# Refining a nanobody against a bacterial protein

The target is a bacterial carboxymuconolactone decarboxylase-like domain-containing protein.

Target sequence: MQPGAPAGDTPPPQPPWLSVIEHRDPQFADSYLAMRERILKDGAIPAKYKLLIGMVTDAIAAHPDGVRTLADNARAAGATEPEVTEAVEVGYLYGGTAALVMGANAFGG

Starting nanobody, numbered sequentially along the chain: EVQLVESGGGVVQPGGSLRLSCVASRIISSSFLLAWYRQTPGNQRDWLATIIDDDKKNYADSVKGRFTVSRDNAKNTVYLQMNSLRPEDTALYYCRDLYSDYWGQGTLVTVSS

Structure prediction before any mutation:
Amino acid sequence: MQPGAPAGDTPPPQPPWLSVIEHRDPQFADSYLAMRERILKDGAIPAKYKLLIGMVTDAIAAHPDGVRTLADNARAAGATEPEVTEAVEVGYLYGGTAALVMGANAFGG
Amino acid sequence: EVQLVESGGGVVQPGGSLRLSCVASRIISSSFLLAWYRQTPGNQRDWLATIIDDDKKNYADSVKGRFTVSRDNAKNTVYLQMNSLRPEDTALYYCRDLYSDYWGQGTLVTVSS
């Protein structure tokens, strides 16, 4: 980091929950990261849509931070606002109003 | 553990160019999903560009035509070529691996401030 960089707001190098797991079992954490990459990489389903699938899964599982993170990652991978919206709506169809409430975390902030 | 290290920041005049680098600490498949973000004090990080592979790159409207992302898989490195720099491009620039959610520490770019 260059001299004079602002303090605060520096993101942690990795998600805090992963840091906790890695401290307890670093070999397991390495395996998890390798499997995560293998699953999420661009393939028969483009990475942006795999990330939206994960977002919908998190909405149904009531994980609002995961909904926000995966929606933002999907956008960075090229997902459009209509695509994110439709994914949230699919979550509603199969997860009900509770999943829709969680899916709203994909927007705003 | 994955570590991302950005470099190449510095002070440049408006209209100038800089090339930022992001080096990953371990060899990961060529399917790295790396993105560049920037942040000014007191604001959230703004997404700038993502490289999925050599043929799949996405850019924020604010930087299209001025910034180009590329990768060198042999070096586990992603680059951000920044041209036609403006004072509003002054920020701390971060890379992020969207598969692992890891962030780099950032590299500072100052345009004639």

All structures and outcomes here come from computational predictions of the interface and have not been measured.

## Round 1: Phe32 to Ser, Tyr99 to Phe, Ser100 to Leu

In the binder's CDR1 loop, Phe32 grazes target Glu37. In CDR3, Tyr99 lies against target Glu37, Leu40 and Lys41, with a backbone hydrogen bond to Arg36, while Ser100 scarcely reaches target Pro15 and Leu33. If these replacements are made, binding is predicted to improve, so this design becomes the incumbent, the best so far.

Ser32 hydrogen-bonds to target Glu37, Phe99 trades that residue for target Ala47 and Leu51, and Leu100 rests on target Leu33 and Arg36. The added nonpolar packing may outweigh the polar bonds lost elsewhere.

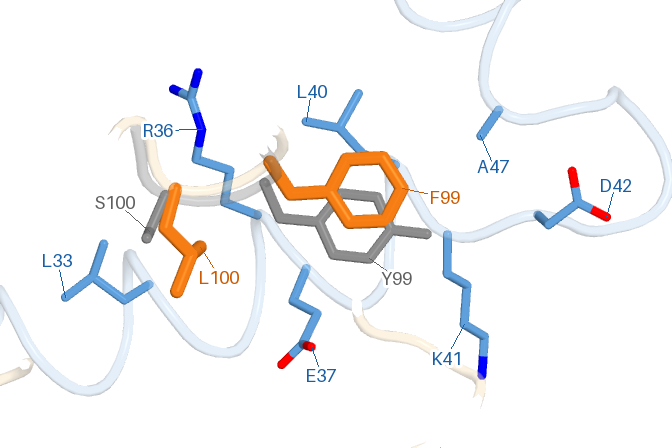
Tyr99 to Phe and Ser100 to Leu (old side chains gray, new orange) beside target Leu33, Arg36, Leu40 and Ala47 (blue). Only one of the repeated predictions is pictured each time, with dashes for its possible hydrogen bonds; only those that persist from model to model count as bonds in the text.

## Round 2: Leu98 to Ile, Asp101 to Gln, Tyr102 to Trp

Within CDR3, Leu98 contacts target Asn73 and Ala76, Asp101 forms a salt bridge with target Arg36, and Tyr102 covers target Gln14, Pro15, Leu18 and Leu33. With these replacements, predicted binding gets better, and all are carried forward.

Ile98 keeps its packing against target Asn73, Gln101 leans on target Pro15 and Arg36 without the salt bridge, and Trp102 makes only glancing contact. Binder Arg26 regains a salt bridge to target Asp30, but hydrogen bonds disappear, and the contacts do not explain the gain.

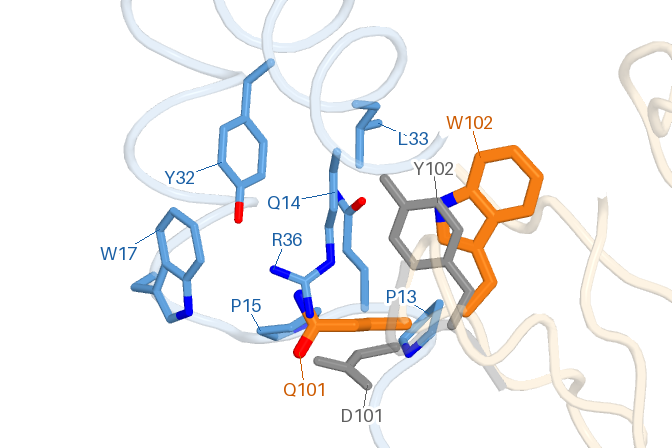
Asp101 to Gln and Tyr102 to Trp near target Gln14, Pro15, Leu33 and Arg36.

## Round 3: Ile98 to Leu, Phe99 to Tyr, Gln101 to Asp

These CDR3 positions return to their starting residues. Ile98 touches target Asn73, Phe99 target Leu40, Lys41 and Ala47, and Gln101 target Pro15 and Arg36. Relative to the incumbent, the set is predicted to be detrimental to binding and is dropped.

Asp101 recovers its salt bridge, Leu98 its backbone hydrogen bond to target Asn73, and Tyr99 bonds to the backbone of target Asp42. These bonds may not repay the cost of stripping water from polar groups.

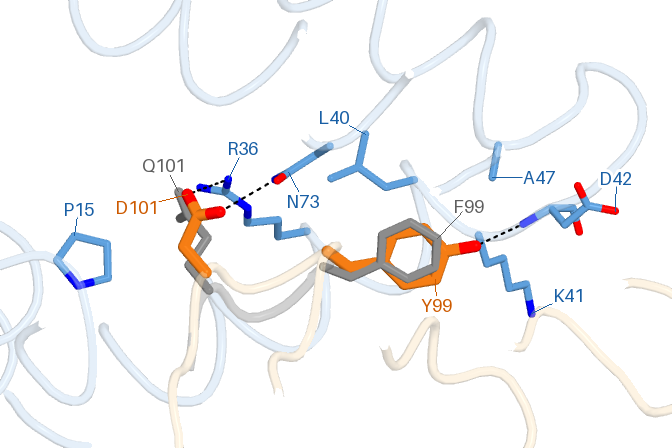
Phe99 to Tyr and Gln101 to Asp with target Arg36, Leu40, Asp42 and Asn73.

## Round 4: Leu33 to Phe, Thr50 to Arg, Ile98 to Tyr

The binder's own Leu33, in CDR1, touches target Ala77. Thr50 in CDR2 hydrogen-bonds to the backbone of target Ala76, and binder Ile98 meets target Asn73. With the incumbent as baseline, these replacements sharply lower predicted affinity and are discarded.

No reliable bound arrangement emerges. Each side chain grows, so crowding against this target helix is plausible.

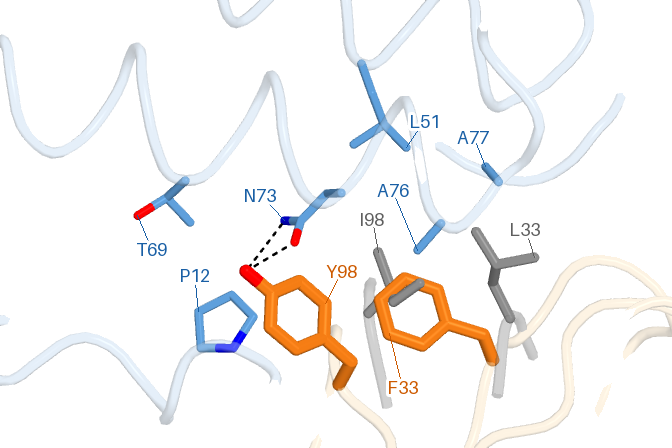
Binder Ile98 to Tyr and Leu33 to Phe facing target Asn73, Ala76 and Ala77.

## Round 5: Ile28 to Leu, Leu33 to Ala, Leu34 to Met

Of these CDR1 residues, only Leu33 has a steady partner, target Ala77. If the replacements are made, binding is expected to improve, and the variant becomes the incumbent.

None of the new side chains holds a steady target contact, but binder Ile52 now reaches target Ala77 and binder Ile98 target Ala76. The benefit may be indirect, with the loops settling differently, even though binder Asp53 approaches the like-charged target Asp42.

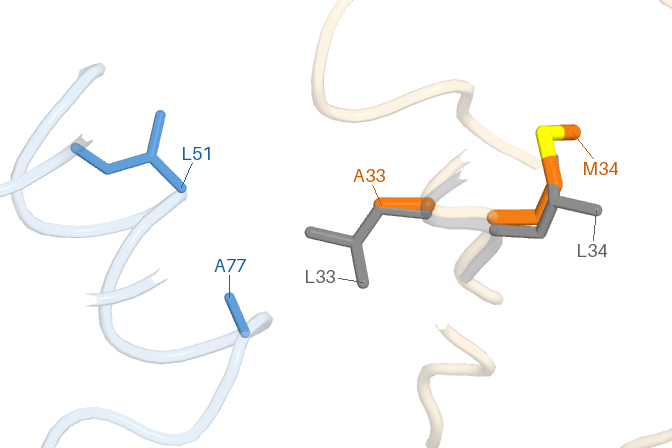
Binder Leu33 to Ala and Leu34 to Met with target Leu51 and Ala77.

## Round 6: Arg26 to Leu, Ile98 to Trp, Trp102 to Val

Arg26 in CDR1 skims target Asp30, Leu33 and Ala34. In CDR3, Ile98 sits on target Asn73 and Ala76, and Trp102 brushes target Pro13, Gln14 and Leu33. Here, predicted binding gets much worse, and the incumbent stays.

The variant cannot be placed with confidence. Tryptophan, like tyrosine earlier, may be too bulky for position 98.

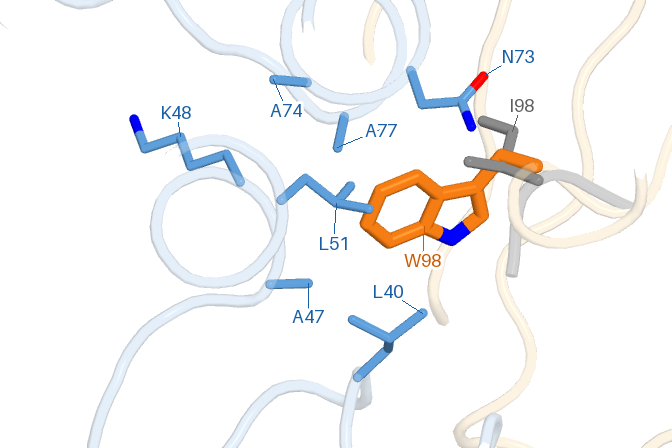
Ile98 to Trp, overlaid on the earlier design's pose, near target Leu51, Asn73 and Ala77.

## Round 7: Arg26 to Tyr, Thr50 to Ile, Asp53 to Ser

Binder Arg26 makes only light contact. In CDR2, Thr50 bonds to the backbone of target Ala76, and Asp53 lies near target Asp42. Against the incumbent, this set is predicted to be highly detrimental and is rejected.

The model yields no dependable complex. Isoleucine lacks threonine's hydroxyl, a loss that may outweigh any relief of charge repulsion.

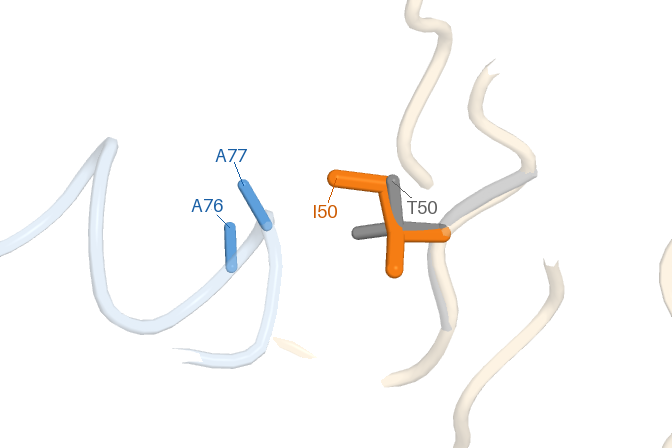
Thr50 to Ile, overlaid on the earlier design's pose, beside target Ala76 and Ala77.

## Round 8: Arg26 to Leu, Ser29 to Arg, Phe99 to Trp

In CDR1, Arg26 skims the target and Ser29 hydrogen-bonds to target Glu37. Binder Phe99 lies against target Leu40, Lys41 and Ala47. These replacements greatly lower computed affinity relative to the incumbent, which is retained.

Leu26 has no steady contact, Arg29 forms a salt bridge with target Glu37, and Trp99 extends to target Glu37 and Leu51. Framework Gln44 loses its hydrogen bond to target Arg68, so the larger side chains may shift the whole binder.

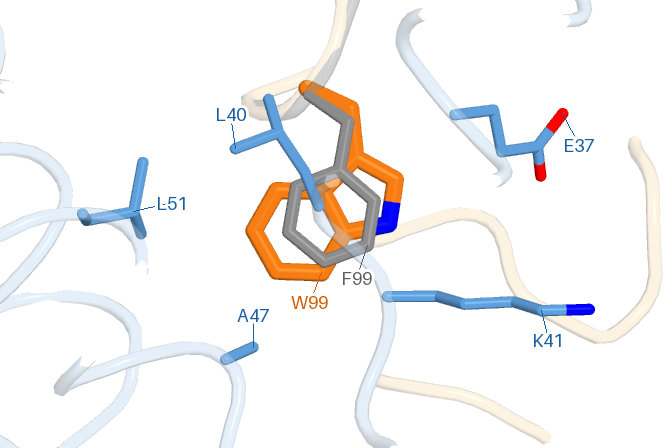
Phe99 to Trp among target Glu37, Leu40, Lys41, Ala47 and Leu51.

## Round 9: Lys56 to His, Phe99 to Trp, Leu100 to Val

Lys56 in CDR2 forms a salt bridge with target Asp42. In CDR3, Phe99 covers the patch around target Leu40, and Leu100 touches target Leu33. If these replacements were adopted, predicted binding would be severely compromised, so the incumbent stands.

The binding geometry is uncertain. Mostly uncharged histidine probably forfeits the salt bridge, and Trp99 may again fit poorly.

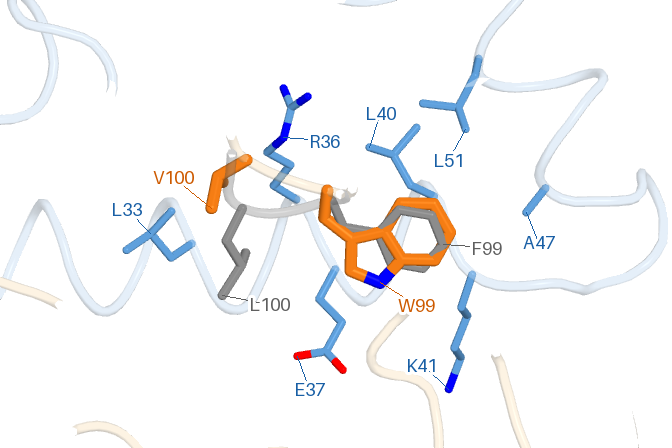
Phe99 to Trp and Leu100 to Val near target Leu33, Arg36 and Leu40.

## Round 10: Ser32 to Tyr, Thr50 to Ala, Asp53 to Asn

Ser32 in CDR1 now only grazes target Glu37. In CDR2, Thr50 bonds to target Ala76 and Asp53 faces target Asp42. When it comes to this set, modelled binding gets worse, and it is not kept.

Tyr32 remains a glancing contact, and Asn53 hydrogen-bonds to target Asp42. Ala50 still touches target Ala76 but loses the hydrogen bond, and binder Ile98 slips off that residue. These losses may outweigh the new bonding.

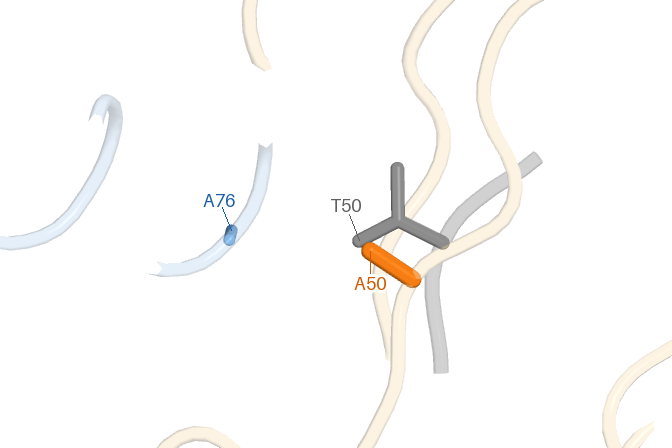
Thr50 to Ala beside target Ala76.

## Round 11: Ser32 to Phe, Met34 to Leu, Leu100 to Ser

Each replacement restores a starting residue. Binder Ser32 brushes target Glu37, binder Met34 has no steady partner, and binder Leu100 rests on target Leu33. Relative to the incumbent, the reversion is expected to be very detrimental and is discarded.

No trustworthy pose results. Serine probably gives up leucine's nonpolar packing, though the starting design accommodates these same residues, so context seems to matter.

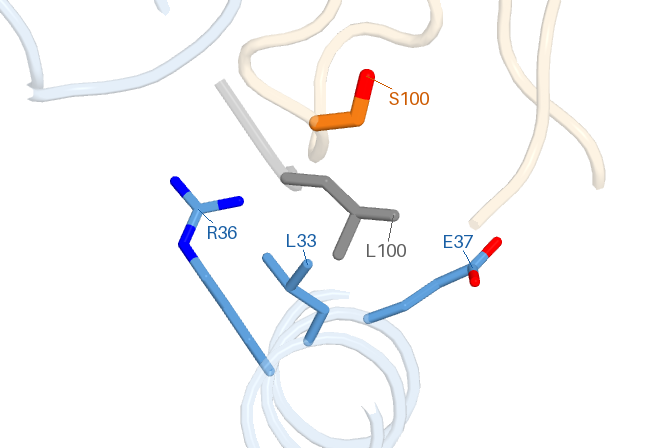
Leu100 to Ser with target Leu33, Arg36 and Glu37.

## Round 12: Arg96 to Ala, Ile98 to Thr, Trp102 to Ser

In CDR3, Arg96 lightly touches target Thr69 and Asn73, Ile98 sits on target Asn73 and Ala76, and Trp102 skims target Pro13, Gln14 and Leu33. The replacements drop predicted affinity far below that of the incumbent, which remains.

The complex cannot be modelled reliably. Shrinking all these side chains together may leave gaps at the interface.

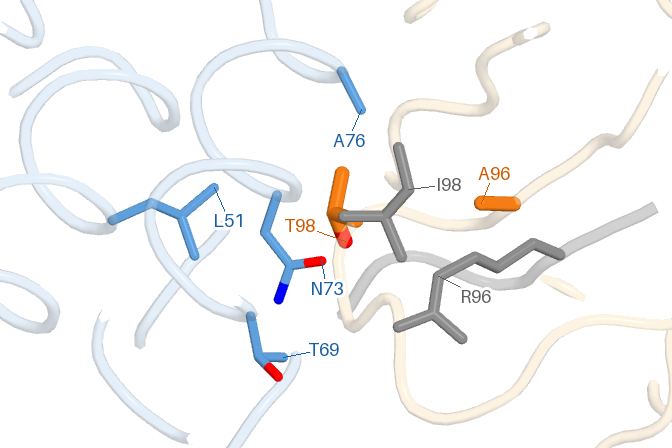
Ile98 to Thr and Arg96 to Ala facing target Thr69, Asn73 and Ala76.

## Round 13: Lys56 to Arg, Gln101 to Asp, Trp102 to Tyr

Binder Lys56 pairs with target Asp42. In CDR3, Gln101 leans on target Pro15 and Arg36, and Trp102 makes only light contact. If these replacements are made, binding is predicted to suffer, so they are left behind.

Arg56 preserves the salt bridge, Asp101 adds another with target Arg36, and Tyr102 settles on target Gln14 and Leu33. Binder Gln44 loses its bond to target Arg68, but otherwise the contacts do not explain the decline.

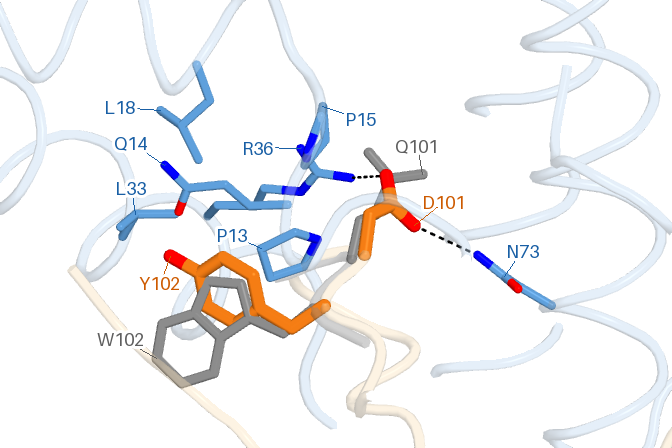
Gln101 to Asp and Trp102 to Tyr near target Gln14, Pro15, Leu33 and Arg36.

## Round 14: Ser30 to Asp, Asp54 to Gly, Gln101 to Asp

Ser30 in CDR1 and Asp54 in CDR2 lack steady partners, while Gln101 touches target Pro15 and Arg36. With this set, predicted binding stays about where it was, and the incumbent is kept.

Binder positions 30 and 54 remain unengaged, and Asp101 touches target Pro15 without forming a salt bridge. Aspartate here seems tolerable, which cautions against blaming it alone for rounds 3 and 13.

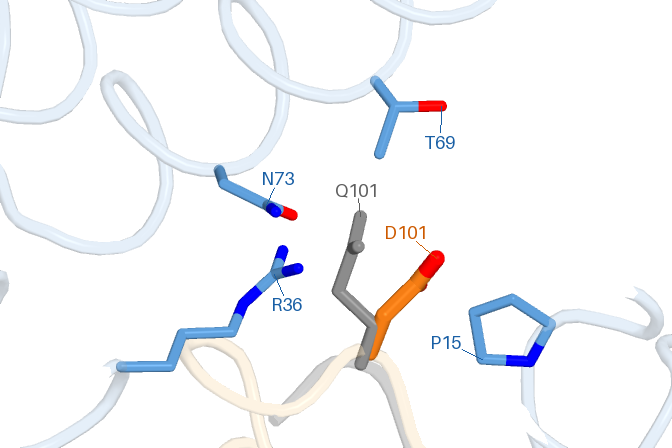
Gln101 to Asp with target Pro15, Arg36, Thr69 and Asn73.

## Round 15: Arg96 to Leu, Ile98 to Ser, Phe99 to Gln

In CDR3, Arg96 and Ile98 face the target helix bearing Asn73, while Phe99 covers target Leu40, Lys41 and Ala47. Compared with the incumbent, these replacements are predicted to be strongly detrimental and are dropped.

No convincing placement is found. Polar side chains at 98 and 99 probably sacrifice the loop's hydrophobic packing.

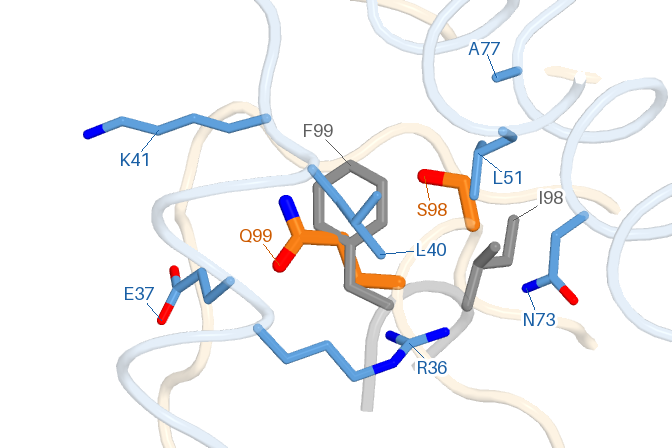
Phe99 to Gln and Ile98 to Ser near target Leu40, Lys41, Leu51 and Asn73.

## Round 16: Arg26 to Val, Ser32 to Phe, Thr50 to Val

Binder Arg26 and Ser32 skim the target between Asp30 and Glu37, and binder Thr50 bonds to target Ala76. Taking the incumbent as baseline, the set lowers computed affinity steeply and is rejected.

The pose is unresolved. Valine matches threonine's shape without its hydroxyl, again suggesting that the hydrogen bond matters, although the CDR1 replacements could contribute.

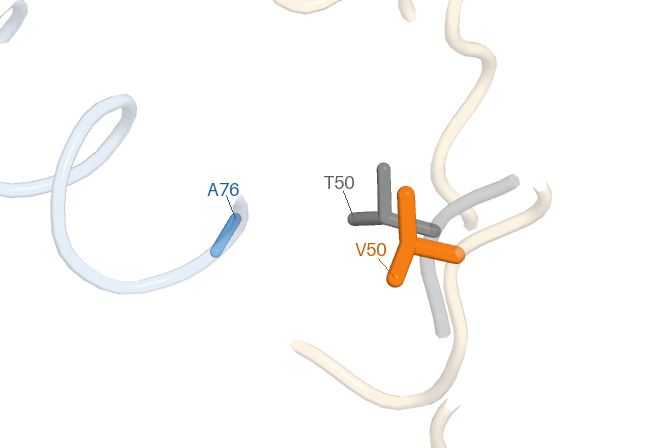
Thr50 to Val beside target Ala76.

## Round 17: Ser32 to His, Thr50 to Lys, Ile52 to Met

Binder Ser32 grazes target Glu37, while Thr50 and Ile52 in CDR2 meet target Ala76 and Ala77, respectively. Were these replacements made, modelled binding would be badly compromised, so the incumbent holds.

No firm arrangement is predicted. Long side chains may fit poorly where CDR2 approaches these small alanines.

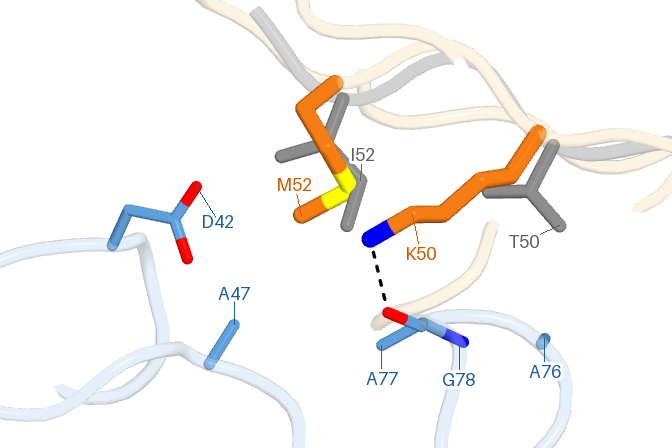
Thr50 to Lys and Ile52 to Met near target Asp42, Ala76 and Ala77.

## Round 18: Ser29 to Pro, Phe99 to Asn, Leu100 to Phe

Binder Ser29 hydrogen-bonds to target Glu37. In CDR3, Phe99 covers the patch around target Leu40, and Leu100 touches target Leu33. For this combination, predicted binding gets far worse, and nothing is carried forward.

Pro29 loses the hydrogen bond. Asn99 bonds to target Glu37 but gives up target Lys41 and Ala47, while Phe100 spreads over target Leu33, Arg36 and Glu37. That added packing apparently cannot offset the losses.

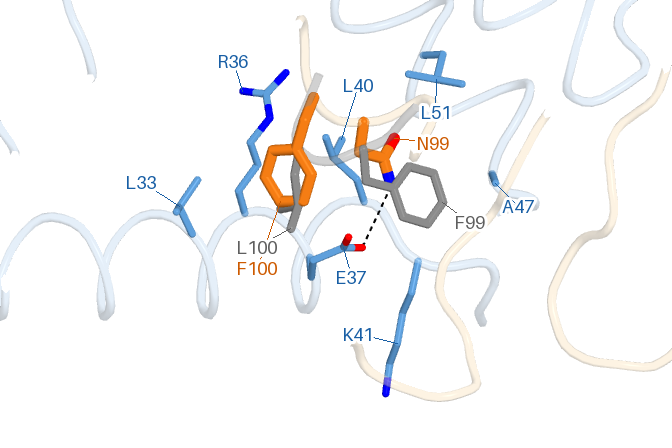
Phe99 to Asn and Leu100 to Phe among target Leu33, Arg36, Glu37 and Leu40.

## The final design

The best design comes from round 5 and combines the replacements of rounds 1, 2 and 5. Its predicted binding is far better than the starting nanobody's, with moderate confidence in the modelled interface.

Final sequence: EVQLVESGGGVVQPGGSLRLSCVASRILSSSSAMAWYRQTPGNQRDWLATIIDDDKKNYADSVKGRFTVSRDNAKNTVYLQMNSLRPEDTALYYCRDIFLQWWGQGTLVTVSS

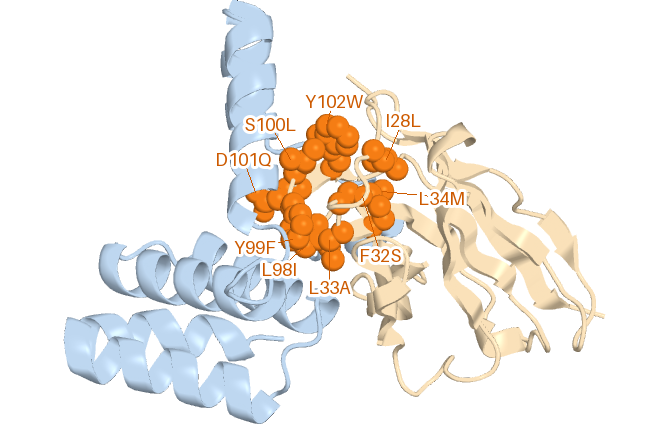
The final complex, with the target pale blue, the binder pale orange and side chains that differ from the start as orange spheres.

## What this target wants from a binder

Because replacements always come in groups, preferences at single positions are inferences. The predictions favor a hydrophobic stretch in CDR3: Ile98 on target Asn73 and Ala76, Phe99 on target Leu40, Lys41 and Ala47, and Leu100 on target Leu33. Binder Gln101 and Trp102 belong to an improving set, as do the small Ser32 and Ala33, and position 101 appears not to need a salt bridge.

Around this core, the predictions favor Thr50 bonding to the backbone of target Ala76, a positive charge at 56 for target Asp42, and Ser29 bonding to target Glu37. The framework also contributes, with Arg45, Tyr94 and Trp103 on target Pro11, Trp47 on target Ala76, and Gln44 bonding to target Arg68.

The predictions disfavor sets that replace binder Thr50, put aromatic or small polar residues at 98, make 99 larger or more polar, or move away from leucine at 100. Extra hydrogen bonds and salt bridges do not by themselves improve predicted binding, so a close nonpolar fit appears to be the thing to preserve.